The target is a carrier domain-containing protein from Tsuneonella, possibly just one domain of it. Its binding site spans helices and loops, with acidic side chains lying beside a hydrophobic patch.

Target sequence: MLESVGLGGDGDEAIAIENAFARFGVDVPIEDAPKWVTVGDVWSSLCRIVPRAPDQPDAFLRFCTALACESSVDPRLVDQDSRLLV

Starting minibinder, 67 residues: SRRAERVRPPEKVILKNGEIVYAWINRVIDEDTGEERFVVTFLPRGRSMRVEFDSEEEALAYIRSLQ

Predicted starting complex, target first:
């Protein structure tokens, strides 16, 4: 499992986060931003606003795919403990 | 290679027009050259330009100027 999604910190975090929430059809809960260090932190925010997200097929993988789009890491290697920043 | 770290946590910023964003600062270091820059990021991503500074102080001043 990857220690990081590999985001470079030059604006790509915001893109990645917006991609991930848009994948599930919801707006970014920006007030949660201070909590977001790991993939699991962002995932928890998604599950709060979309409670049925974990029930969707391959939901976590689809979430990680959207987060990793900018960094091109293999999303199957991402887990909740992976950091957002490289 | 590159390192990045969040040097200031996201903070709520009320813009002059009353809109609310969360803004934060990352320190980005090129490990090959030792070059360091401070990048301001926003959510929502309404400001599409990359906003970078040579120092944390300048990055903070920029954020404050938006209010």
């Amino acid at each position: 499992m990857l220690e990081s999604v590999g985001l470079g910190g030059d604006g790509d975090e915001a893109i990645a986060i917006e991609n991930a929430f848009a994948r599930f059809g919801v707006d970014v809960p920006i007030e949660d931003a201070p909590k977001w260090v790991t993939v699991g932190d962002v995932w928890s925010s998604l599950c709060r606003i979309v409670p049925r997200a974990p029930d969707q097929p391959d939901a976590f993988l689809r979430f990680c795919t959207a987060l990793a789009c900018e960094s091109s890491v293999d999303p199957r290697l991402v887990d909740q403990d992976s950091r957002l920043l490289v | 290679s590159r390192r990045a770290e969040r040097v200031r946590p996201p903070e709520k910023v009320i813009l002059k027009n009353g809109e609310i964003v969360y803004a934060w600062i990352n320190r980005v270091i090129d490990e090959d050259t030792g070059e360091e820059r401070f990048v301001v990021t926003f959510l929502p991503r309404g400001r599409s330009m990359r906003v970078e500074f040579d120092s944390e102080e300048e990055a903070l001043a920029y954020i404050r100027s938006l209010q």

The binder's strands face the target's Asp10 and Glu13 and the patch around its Ile30 and Trp36. Every structure here is computed, and every effect reflects how a predicted interface is rated, not a measurement. Each mutant is made from, and compared with, the template: the best design so far.

## Positions 44 and 45

What's the verdict on valines in place of Pro44 and Arg45? Unfavourable: predicted binding is far weaker. In the template, Pro44 rests on target Ile30, while Arg45 lies against target Ile15 and forms a salt bridge and backbone hydrogen bond with Glu18. The mutant cannot be placed reliably, perhaps because the starting pose depends on those links.

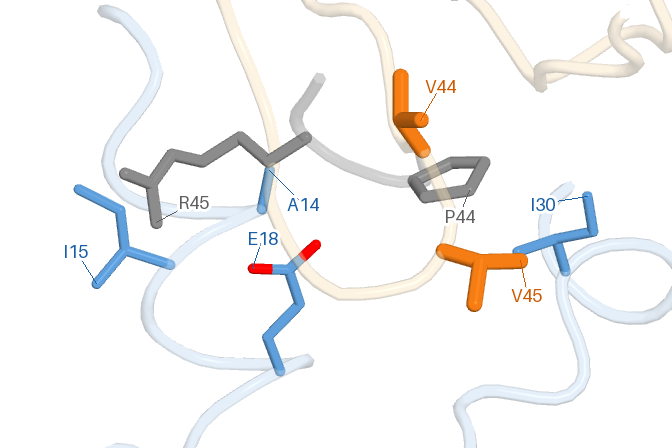
Valines replacing Pro44 and Arg45, overlaid on the template's pose near target Ile15, Glu18 and Ile30, with old side chains gray, new ones orange and target residues blue. The close-ups each come from a single predicted structure, whose polar contacts are dashed; the text follows the consensus of the predictions, so the two can differ.

## Positions 28 and 42

Does binding improve with isoleucine in place of Val28 and tyrosine in place of Phe42? No, it is predicted to be on a par. Isoleucine keeps the contact with target Gly9 and adds Asp10, while either ring at 42 only grazes target Ala14. The template stays.

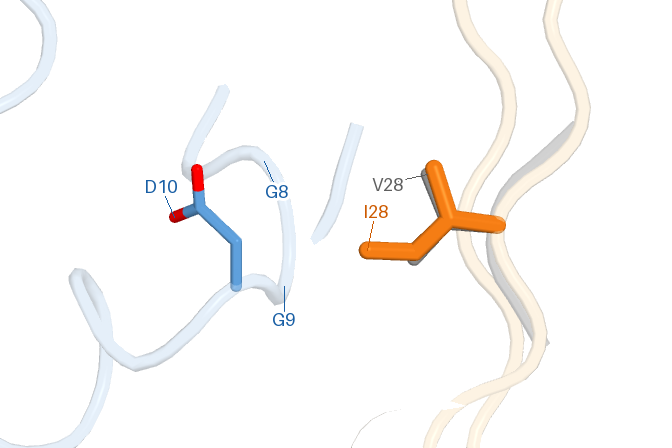
Isoleucine replacing Val28, beside target Gly9 and Asp10.

## Positions 5 and 22

With asparagine in place of Glu5 and arginine in place of Tyr22, binding stays about equal: true or false? False; it is predicted to worsen. Position 5 hardly engages the target either way. Tyr22 covers target Ile30, Glu31, Ala33 and Pro34, whereas arginine keeps only Ile30 and Ala33, suggesting that a ring suits this largely nonpolar surface.

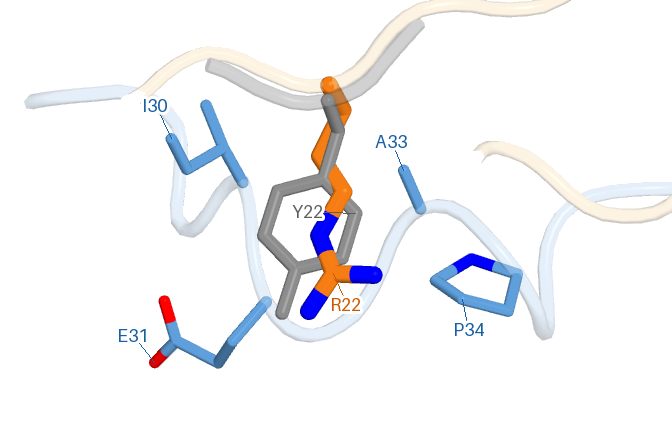
Arginine replacing Tyr22, beside target Ile30, Glu31, Ala33 and Pro34.

## Positions 4 and 50

What happens to complex formation with leucine in place of Ala4 and lysine in place of Arg50? It is predicted to be strongly disfavoured. Leucine extends alanine's contact with target Leu85 to Gly8, Gly9 and Val86, but lysine loses arginine's salt bridge to target Asp10. That loss, or crowding by leucine, may be responsible.

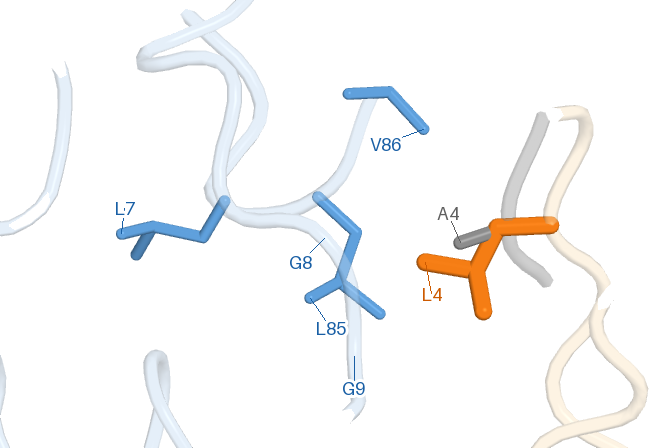
Leucine replacing Ala4, among target Gly8, Gly9, Leu85 and Val86.

## Positions 44 and 48

How do methionine in place of Pro44 and valine in place of Ser48 affect recognition? Predicted recognition improves, and this mutant becomes the template. Serine has no stable partner, whereas valine packs against target Ala14 and Ile15. Binder Trp24 also gains target Ala14. This nonpolar packing plausibly outweighs methionine's fainter contact with target Ile30 and the loss of binder Arg6's salt bridge to Glu13, though neither mutation is tested alone.

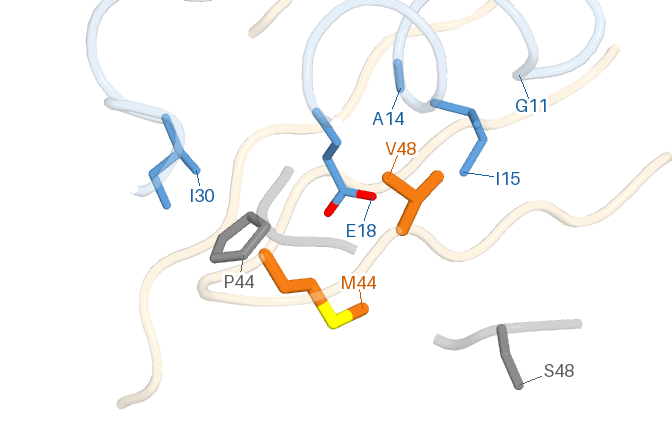
Valine replacing Ser48 and methionine replacing Pro44 near target Ala14, Ile15 and Ile30, with the old binder overlaid on the new pose.

## Positions 2 and 24

What's the verdict on methionine in place of Arg2 and histidine in place of Trp24? Unfavourable, with far weaker predicted binding and no dependable pose. Arg2 forms salt bridges with target Asp10 and Asp12, while Trp24 hydrogen-bonds to target Glu13 and covers Ala14. Methionine lacks the charge and histidine offers a smaller ring, so either could matter.

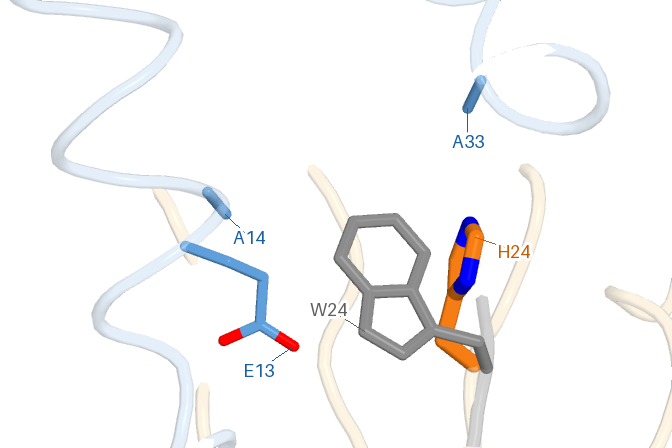
Histidine replacing Trp24, overlaid on the template's pose near target Glu13 and Ala14.

## Positions 43 and 50

Is binding better with methionine in place of Leu43 and tyrosine in place of Arg50? No, it is predicted to decline. Methionine keeps leucine's contacts with target Ile30 and Trp36 and adds the target's Ala14, Ile17 and Val28. Tyrosine leans on target Asp10 and Gly11 but loses arginine's hydrogen bond to the Asp10 backbone. Extra packing may not replace that bond and the positive charge.

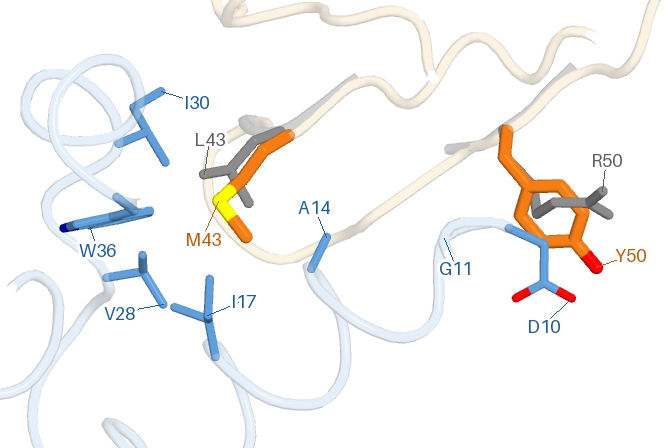
Methionine replacing Leu43 and tyrosine replacing Arg50, near target Asp10, Gly11, Ile30 and Trp36.

## Positions 26 and 50

Is it true that aspartate in place of Asn26 and serine in place of Arg50 leave binding about equal? No; predicted binding is far worse, and the pose is uncertain. Asn26 hydrogen-bonds to target Glu13 and the Gly9 backbone, and Arg50 to the target's Asp10 backbone. Aspartate's side chain cannot donate such bonds and probably repels Glu13, while serine may be too short.

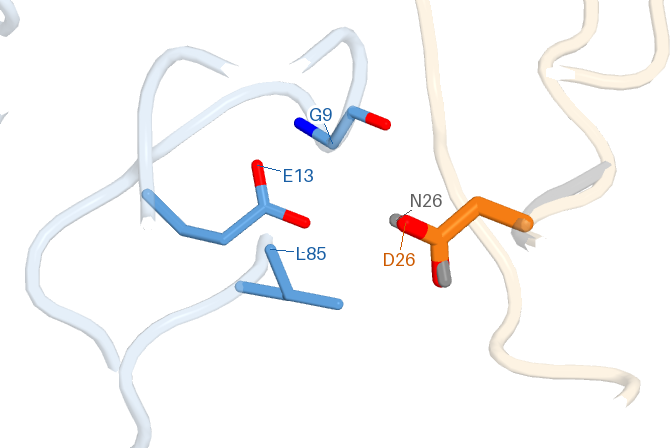
Aspartate replacing Asn26, overlaid on the template's pose near target Gly9 and Glu13.

## Positions 24 and 41

How does complex formation respond to lysine in place of Trp24 and asparagine in place of Thr41? It is predicted to be heavily disfavoured, and no convincing arrangement emerges. Thr41 only brushes target Gly11 and Ala14, so losing tryptophan's packing and hydrogen bond at target Glu13 seems the likelier cause, despite lysine's complementary charge.

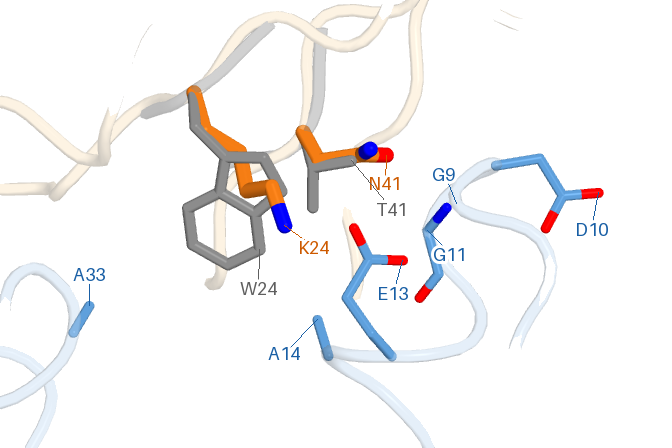
Lysine replacing Trp24 and asparagine replacing Thr41, overlaid on the template's pose near target Gly11, Glu13 and Ala14.

## Positions 39 and 43

What do methionine in place of Val39 and serine in place of Leu43 do to recognition? Predicted recognition suffers badly, with no trustworthy pose. Val39 sits against target Asp10, and Leu43 against target Ile30 and Trp36. Small, polar serine probably leaves that hydrophobic patch uncovered, although the longer side chain at 39 may contribute.

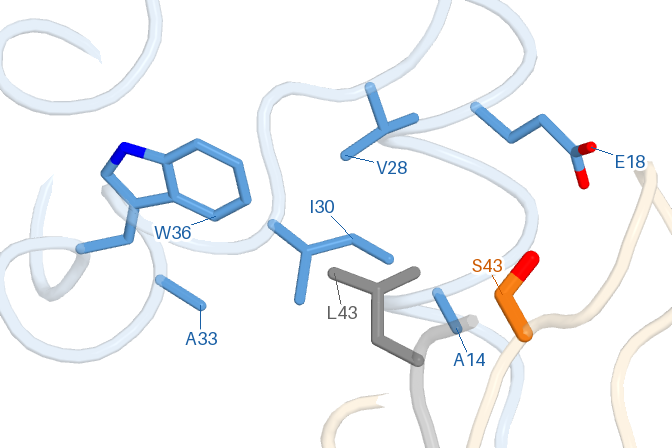
Serine replacing Leu43, near target Ile30 and Trp36.

## Positions 2 and 37

What's the verdict on lysine in place of Arg2 and tyrosine in place of Arg37? Favourable: predicted binding improves, and both mutations enter the template. Lysine gives up the salt bridge to target Asp12 but both pairs with and packs against Asp10, which position 37 only skims before and after. Binder Arg3 now meets target Val86, and binder Ala4 forms a backbone-to-backbone hydrogen bond with target Gly8. A better-seated first strand may explain the gain.

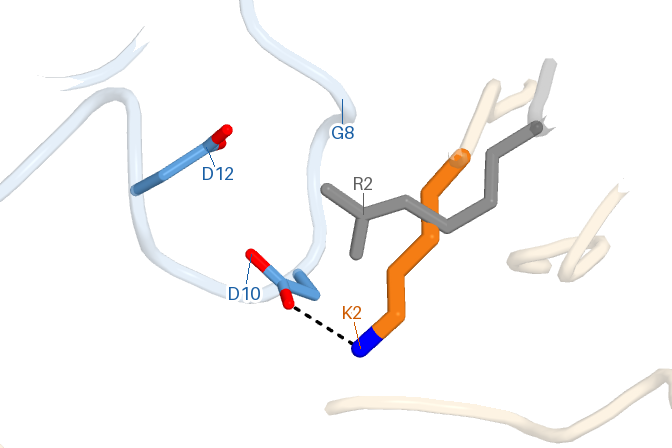
Lysine replacing Arg2, near target Gly8, Asp10 and Asp12.

## Positions 2 and 41

Does binding improve with arginine in place of Lys2 and valine in place of Thr41? No, the prediction is a decline. Arginine keeps the salt bridge to target Asp10, and valine packs against target Gly11, which threonine only grazes. However, the new links from binder Arg3 and Ala4 disappear. This suggests that lysine helps seat the strand, though valine's effect cannot be separated.

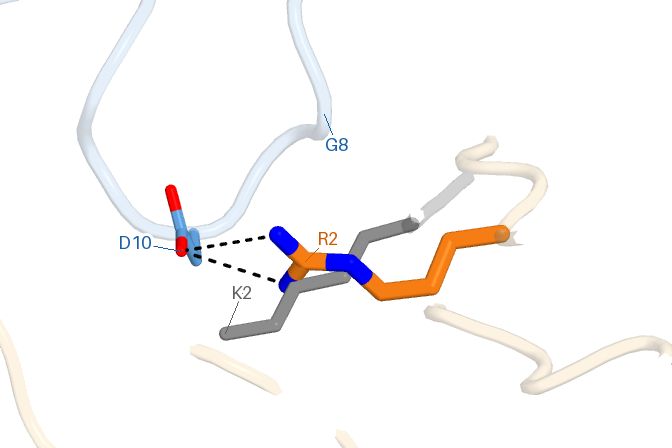
Arginine replacing Lys2, near target Gly8 and Asp10.

## Positions 8 and 45

With valine in place of Arg8 and proline in place of Arg45, binding stays about equal: true or false? True, as modelled, so the template stands. Position 8 has no lasting contact either way. In this template Arg45 no longer pairs with target Glu18 and merely brushes Asp27 and Ile30, so proline, which rests on Ile30, probably has little to replace.

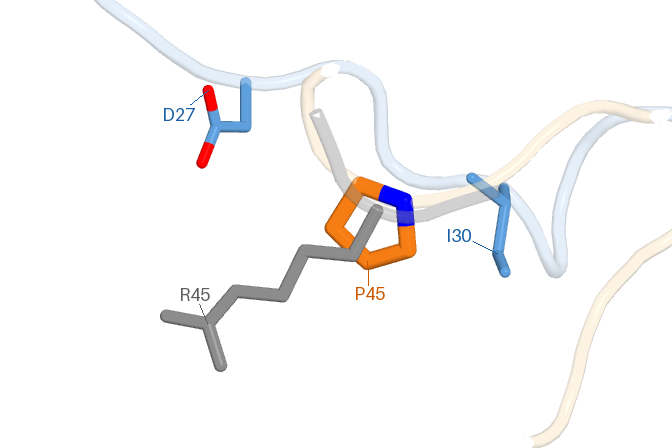
Proline replacing Arg45, near target Asp27 and Ile30.

## Positions 8 and 29

What happens to complex formation with valines in place of Arg8 and Ile29? It is predicted to be essentially unaffected, and neither mutation is kept. Both positions lack steady contact with the target, before and after.

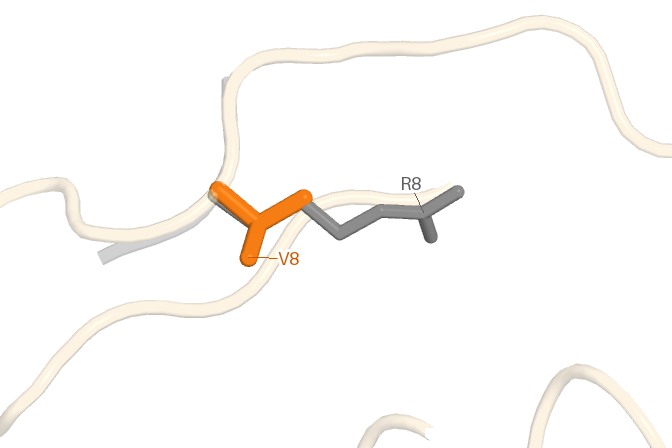
Valine replacing Arg8, with no target residue close enough to draw.

## Positions 6 and 21

How do threonine in place of Arg6 and alanine in place of Val21 affect recognition? Modelled recognition looks essentially the same, and the template is retained. The shorter side chains give up only glancing contacts, with target Glu13 and Ile30 respectively, which presumably contribute little.

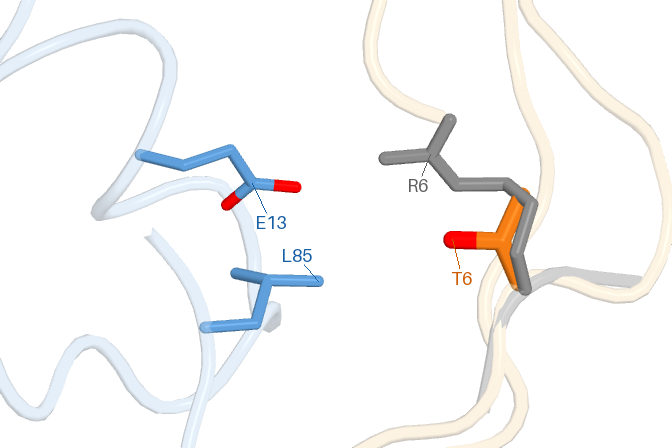
Threonine replacing Arg6, near target Glu13 and Leu85.

## Positions 21 and 57

What's the verdict on alanines in place of Val21 and Glu57? Neutral: predicted binding is about unchanged, and neither is kept. Position 21 again loses its faint touch on target Ile30, while position 57, in the binder's helix, has no target partner in either form.

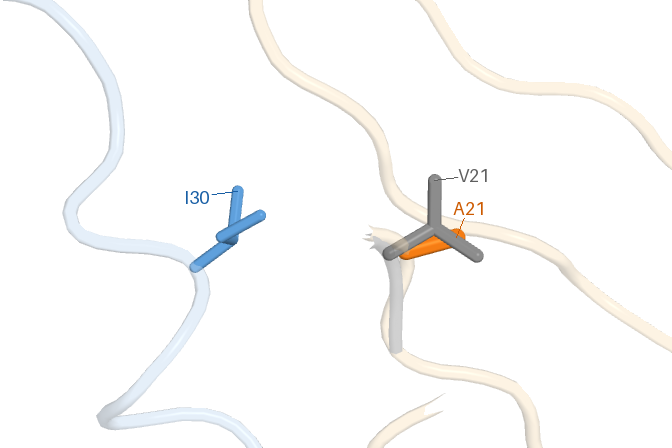
Alanine replacing Val21, near target Ile30.

## What the predictions favour

The best design has lysine in place of Arg2, tyrosine in place of Arg37, methionine in place of Pro44 and valine in place of Ser48. It is predicted to bind far better than the start, with a confidently modelled interface.

Final sequence: SKRAERVRPPEKVILKNGEIVYAWINRVIDEDTGEEYFVVTFLMRGRVMRVEFDSEEEALAYIRSLQ

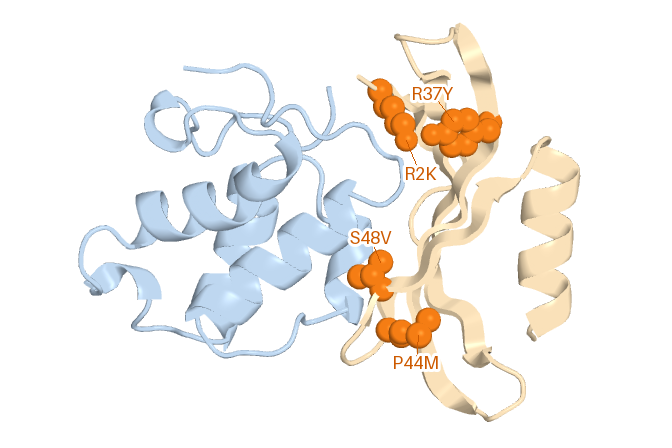
The final complex, with the target pale blue, the binder pale orange and side chains that differ from the start as orange spheres.

Because the mutations come in pairs, preferences at single positions are inferences. Along the target's acidic stretch, the predictions favour positive charges and hydrogen-bond donors on the binder: lysine at 2 and arginine at 50 for Asp10, and tryptophan at 24 and asparagine at 26 for Glu13. Alanine at 4 adds a backbone bond to target Gly8.

On the nonpolar surfaces, they favour tyrosine at 22 over target Ile30 and Pro34, leucine at 43 against target Ile30 and Trp36, and valine at 48 against target Ala14 and Ile15. Binder positions 6, 8, 21, 29 and 57 tolerate the changes tried.

The predictions argue against replacing the rings at 22 and 24, putting an acid at 26, making 43 small and polar, or giving up Arg50, even when the mutant gains packing elsewhere.